Designing a minibinder for a short-chain dehydrogenase/reductase

The target is a short-chain dehydrogenase/reductase (SDR) from Pseudomonadota.

Target sequence: MNDVRAGFEEKVFPHFSTAQAALPFLTQHGSITFIAAVTAHAAMPGTAGIGSANAAVAALVPILAAELKPRRVNGVSPGIVDTPWWSFLSDEQKAPIFAEYAAKTPVGRVGNADDIADAIYFLVANAFMSGEVVICDGGLRLGG

Starting binder sequence: SSKDRALERFLRSFLSGDLGDAPVVVDEDEDSYRVVVPIDGEKYLVDVEVDDDGNLEIRSIAKL

Modelled complex:
Amino acid sequence: MNDVRAGFEEKVFPHFSTAQAALPFLTQHGSITFIAAVTAHAAMPGTAGIGSANAAVAALVPILAAELKPRRVNGVSPGIVDTPWWSFLSDEQKAPIFAEYAAKTPVGRVGNADDIADAIYFLVANAFMSGEVVICDGGLRLGG
Amino acid sequence: SSKDRALERFLRSFLSGDLGDAPVVVDEDEDSYRVVVPIDGEKYLVDVEVDDDGNLEIRSIAKL
């Protein structure tokens, strides 16, 4: 239960509250892009807390897209991405984890910030995209 | 356009930090973007002007 509660407190509530706080300042041409993660879409043991939180974030996308129209609401679900999020680990601790996920990821590597930025930019710039969660994970969700 | 390239640069800079604890909120008018950024657990609306060279200048910051 604590892992699930922590996931909601650390991800779901900040995502929703940020979107809510932004609404008075958002014109009808504005867009919101939520950031979930591959754990919303893949069965990865040990991720019930963050996976349920990411699934909740992903579920908000179509609901809020319908509610806030004509403003657009989309989402991106990253795979394993080398960002400062991993800074609680030393480089020696990260290297084998990233090597394992690179081997599990069909495109043969973990992602970087540019991979995710390109996906978000596409969703922000394409005025015909609303209500969609784009999984940007190098195919990780498909691995076994 | 130079405005599109500036948005791309902003997103890359924003995402070089931690991913995933707040959505990316973008609104635009002719010469600027309004984005929401988290700072120390608080949320701020940042109005960012883009010049013709693609440089970003902060016009205002307001706590949400």

Every structure and binding outcome here comes from computation, not from experiment.

1. Does the L7I/D27F variant bind the target less well than the starting design, our first parent? Yes, it is predicted to bind less well. In the parent, L7 in helix 1 rests against target Y121 and V124, while D27 in strand 1 hydrogen-bonds to target T27. Phenylalanine cannot form those side-chain bonds, which may matter, but the variant has no reliable pose and neither replacement is tested alone. Both are dropped.

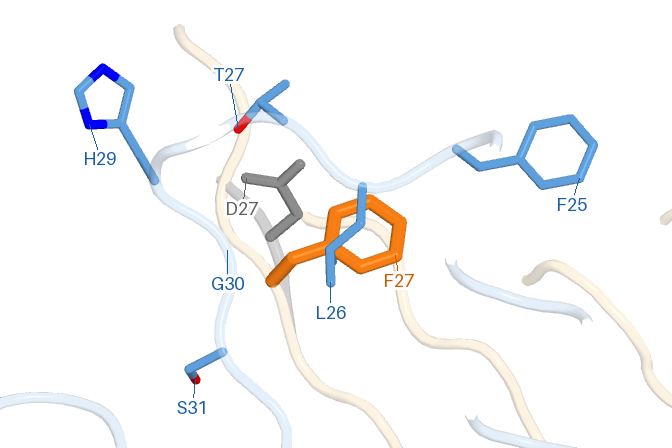
D27F, laid onto the parent's pose near target L26, T27 and G30, with the old side chain gray, the new one orange and target residues blue. Dashes in these pictures mark polar contacts in a single prediction; the description keeps to bonds found in a majority of the models.

2. Is binding to the target diminished in the S16L/V24F variant? No, predicted binding is about the same. L16 in helix 1 meets target A113, which serine only grazed. F24 in strand 1 keeps the backbone hydrogen bond to target T33 and touches target V124 as well as I120. Binder V36 loses target T18, however, perhaps offsetting these gains. The parent stays.

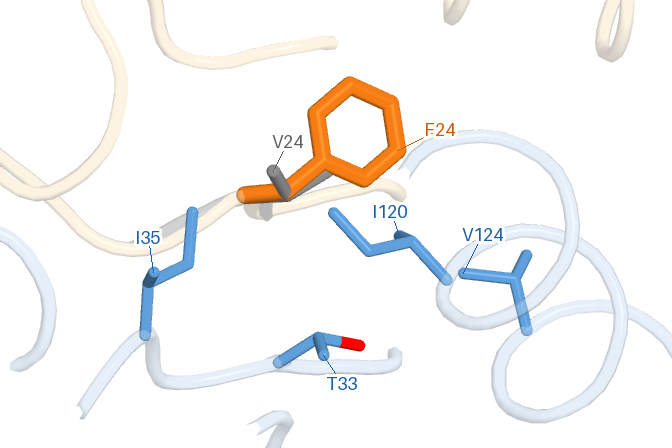
V24F beside target T33, I120 and V124.

3. Would E8Q with P38R disrupt binding to the target? No, the pair enhances predicted binding. In helix 1, E8 held a negative charge near target D118; neutral glutamine presumably relieves that repulsion while staying against target Y121. In strand 2, R38 reaches target P14, where proline had no lasting contact. Either replacement could be responsible, and both enter the new parent.

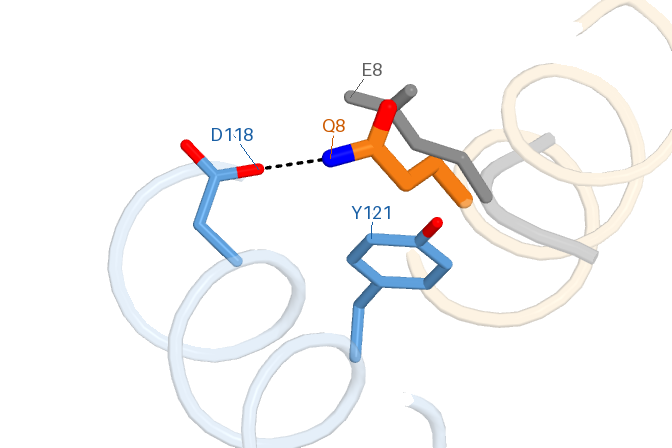
E8Q beside target D118 and Y121.

4. Is binding to the target worse or better with D4Y and L15F? Worse, in the prediction. Both sit in helix 1. Y4 still touches target Y121 but loses aspartate's hydrogen bond to it. L15 nestled among target I116, A117 and I120, whereas F15 meets I35 and I120, suggesting that the ring fits this helical surface less well. The blame cannot be divided, and neither is kept.

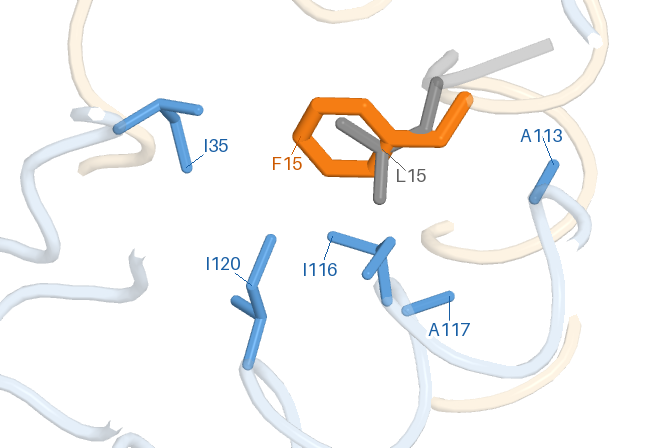
L15F among target I35, I116, A117 and I120.

5. Hypothetically, would L11A with R34Q make this binder worse at binding the target or better? Far worse, by prediction, with no dependable pose. The parent's L11 in helix 1 lies against target I120 and Y121, and its R34 in strand 2 hydrogen-bonds to the backbone of target F25. Alanine probably leaves a hydrophobic gap, and glutamine may fall short of that backbone. The parent stays.

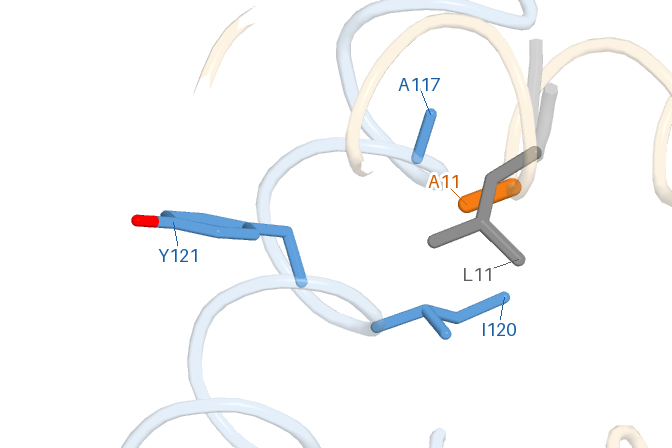
L11A near target I120 and Y121.

6. Does the V24A/R38L/L64F variant bind the target less well than the parent? Yes, it is expected to bind far less well. In the parent, V24 touches target I120, R38 touches target P14, and the terminal L64 touches target F25. Alanine offers less surface and favors strands less than valine, so it may weaken the pairing with target T33. No trustworthy pose is available to check this, and all three are dropped.

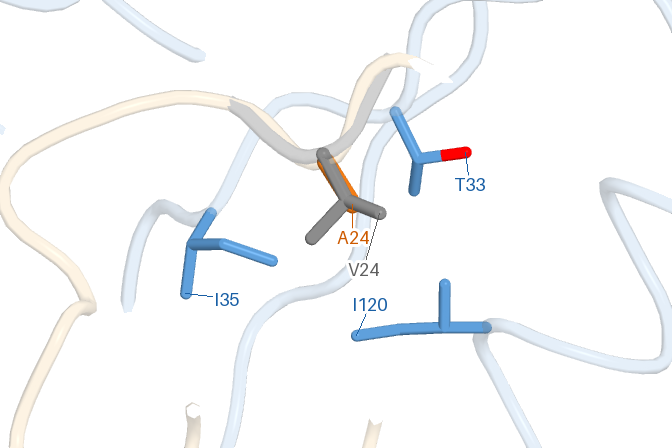
V24A near target T33, I35 and I120.

7. Is binding to the target diminished in the D4I/A22S/D27Y variant? Yes, predicted binding is greatly diminished, and the pose is uncertain. The replacements remove aspartates that hydrogen-bond to target Y121 and T27, and add a hydroxyl where the binder's loop residue A22 rests on target T18. As in round 1, an aromatic residue at binder position 27 accompanies a loss without being isolated. The parent stays.

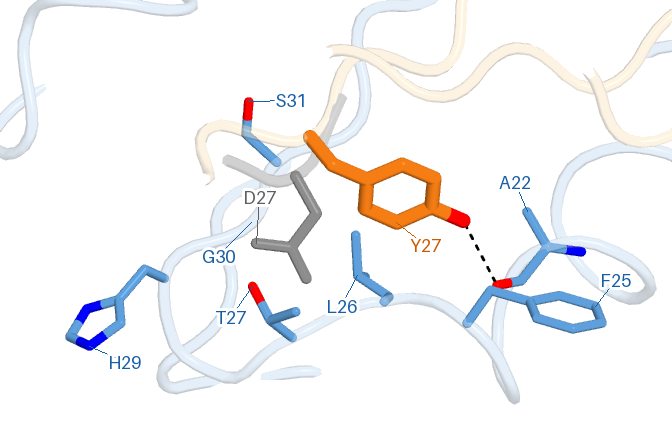
D27Y, laid onto the parent's pose near target L26, T27 and G30.

8. Would K43R disrupt binding to the target? No, it enhances predicted binding. Lysine in strand 3 touched target S17, T18 and A21, and arginine touches T18 and A21. Its broad, flat guanidinium group may suit this helix face, though no added contact explains the gain. K43R is carried forward.

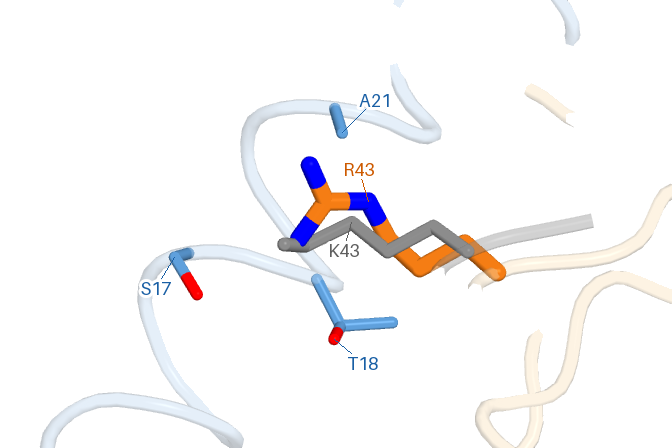
K43R beside target S17, T18 and A21.

9. Is binding to the target worse or better with D21S? Worse, as modelled. The backbone of binder loop residue D21 hydrogen-bonded to target H15, whereas S21 only skims that region. Binder L19 also loses target P78 and T83. The loop seems to sit less well in this variant, despite a salt bridge gained between binder R12 and target D114. The parent stays.

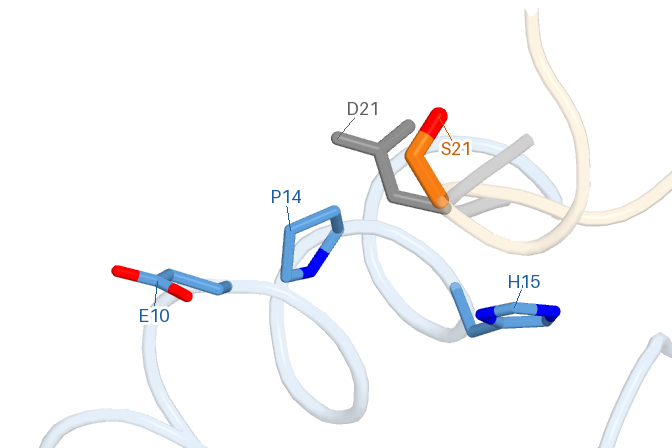
D21S near target E10, P14 and H15.

10. Hypothetically, would R12K, D21S and E49A make this binder worse at binding the target or better? Better, by prediction. K12 in helix 1 keeps arginine's contacts with target D114 and A117 and its salt bridge to D118. Position 49 in strand 3 has no stable target contact before or after. This time S21 retains the backbone bond to target H15, so serine's effect appears to depend on context. The contacts do not explain the improvement, but all three enter the parent.

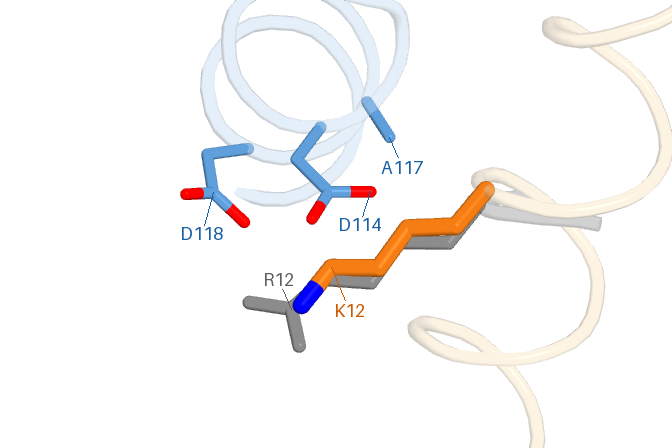
R12K beside target D114, A117 and D118.

11. Does the D4F/V24T/V26Q variant bind the target less well than the parent? Yes, it is predicted to bind far less well and cannot be placed reliably. The parent's V24 and V26 pair through their backbones with target T33 and S31, and V26 also touches target V124. Polar side chains may be costly to bury along this strand. D4F, which alters a contact with target Y121, could contribute too. None is kept.

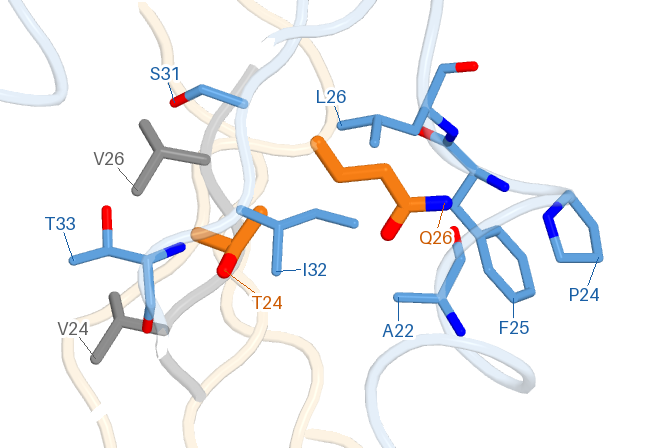
V26Q and V24T, laid onto the parent's pose along target S31, I32 and T33.

12. Is binding to the target diminished in the Q8L/V25F/R38N variant? Yes, computed binding falls sharply. L8 adds target A117, and N38 trades target P14 for a hydrogen bond to T18. In strand 1, F25 leaves target L26 and spreads onto T18, A19 and F34, while binder S21, A22 and P23 each lose a contact. The larger ring may be crowding out its own neighboring loop, though it is not tested alone. The parent stays.

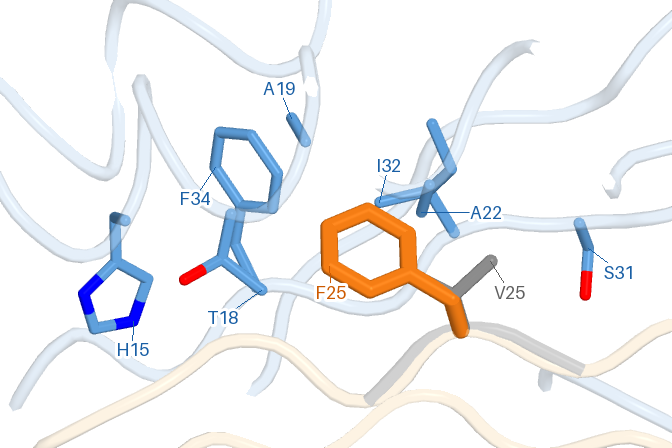
V25F among target T18, A19, A22, I32 and F34.

13. Would G17Q disrupt binding to the target? No, it is predicted to enhance binding. Both residues merely brush target P84, and binder D4 loses target Y121, so the contacts offer no explanation. Glutamine favors helices more than glycine does and may steady helix 1. G17Q joins the parent.

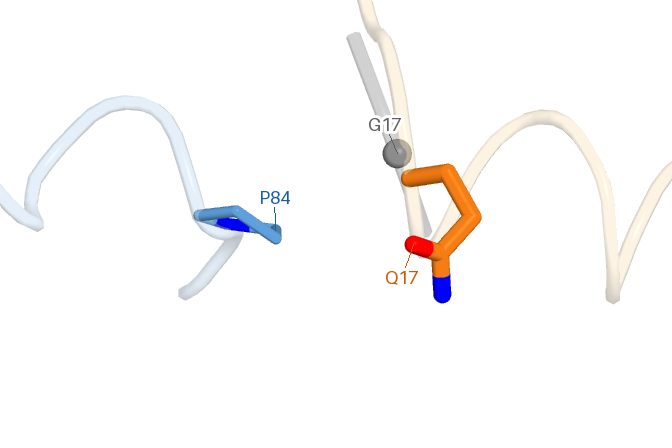
G17Q near target P84.

14. Is binding to the target worse or better with V50L? Neither; predicted binding is essentially unchanged. This strand 3 position makes no lasting target contact with either side chain. Elsewhere, binder D4 picks up target Y121 and binder L11 picks up target A117, without evident benefit. The parent keeps valine.

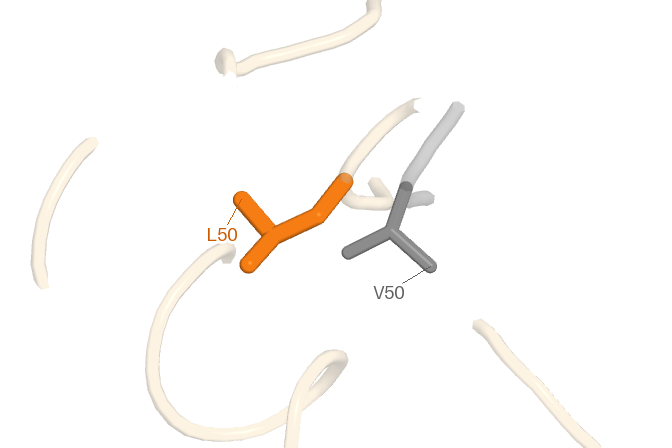
V50L, with no target residue close enough to be drawn.

15. Hypothetically, would Q8P with L11M make this binder worse at binding the target or better? Far worse, as computed. P8 still touches target Y121, but M11 gives up target I120 and Y121 for A117. The binder's loop also loses its hold on target V81, I116 and H15. Proline may distort helix 1, and flexible methionine may fit less snugly than leucine. Both are dropped.

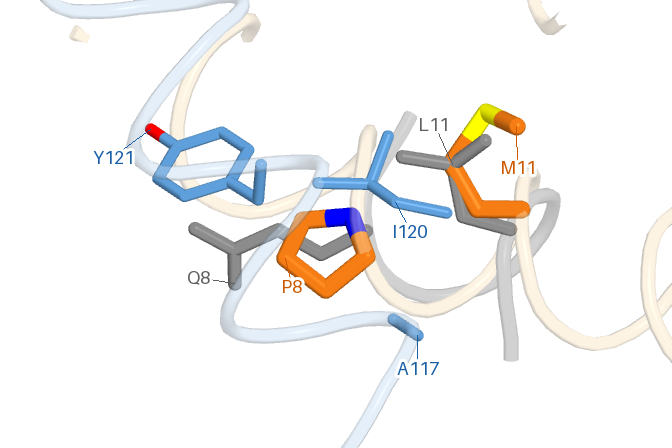
L11M and Q8P near target A117, I120 and Y121.

16. Does the Q8T variant bind the target less well than the parent? Yes, less well in the prediction. Glutamine lay against target Y121, which the shorter, branched threonine hardly reaches. Binder D4 and L11 gain contacts, but L19 loses target I35 and I116, and binder L45 loses target F25, suggesting a shift in how the binder sits. Q8 stays.

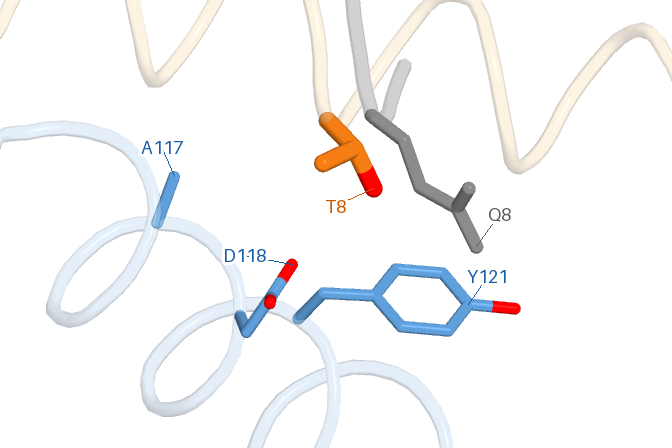
Q8T near target A117, D118 and Y121.

17. Is binding to the target diminished in the Q8F variant? Yes, predicted binding is diminished. F8 leaves target Y121 for A117 and D118, and binder L19 loses target I116. A bulky nonpolar ring is probably a poor neighbor for the charged aspartate. The parent again keeps Q8.

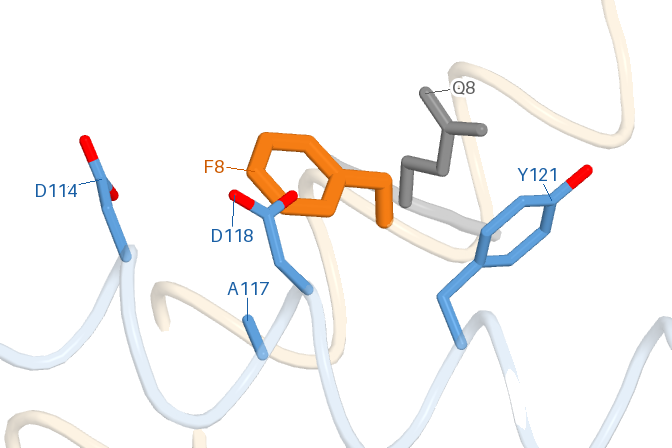
Q8F near target A117, D118 and Y121.

The best design comes from round 13 and carries E8Q, R12K, G17Q, D21S, P38R, K43R and E49A. It is predicted to bind far better than the starting design, with a confidently modelled interface.

Final binder sequence: SSKDRALQRFLKSFLSQDLGSAPVVVDEDEDSYRVVVRIDGERYLVDVAVDDDGNLEIRSIAKL

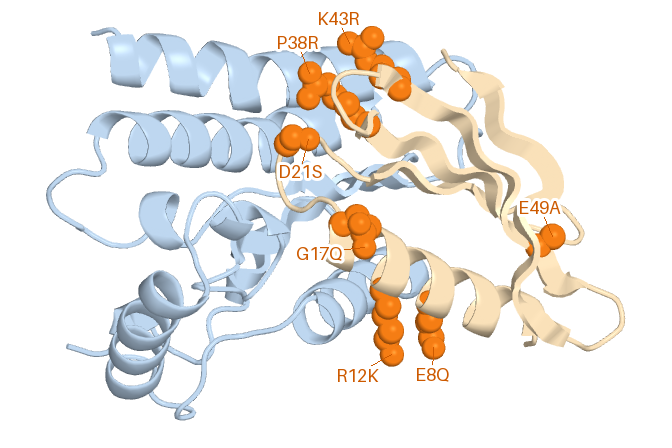
The whole final complex, with the target pale blue, the binder pale orange and side chains that differ from the start as orange spheres.

The predictions favor a binder that pairs a strand with target S31 and T33 and lays a helix across target I116, I120 and Y121. On the binder's strand, they favor valines at 24 to 26, with phenylalanine tolerated at 24, and D27 for hydrogen bonds to target T27. On its helix, they favor leucines at 7, 11 and 15, neutral glutamine at 8, a positive charge at 12 facing target D118, and glutamine over glycine at 17.

Between helix and strand, binder L19 and P23 supply hydrophobic contacts, and the loop backbone hydrogen-bonds to target K11 and H15. Binder R38 and R43 cover the target helix from P14 to A21, although only R43 shows a benefit in isolation.

The predictions disfavor threonine or phenylalanine at binder position 8. Less certainly, because these replacements came in groups, they also warn against proline within helix 1, replacing its interface leucines, small or polar residues at 24, a polar residue at 26, and aromatic rings at 25 or 27.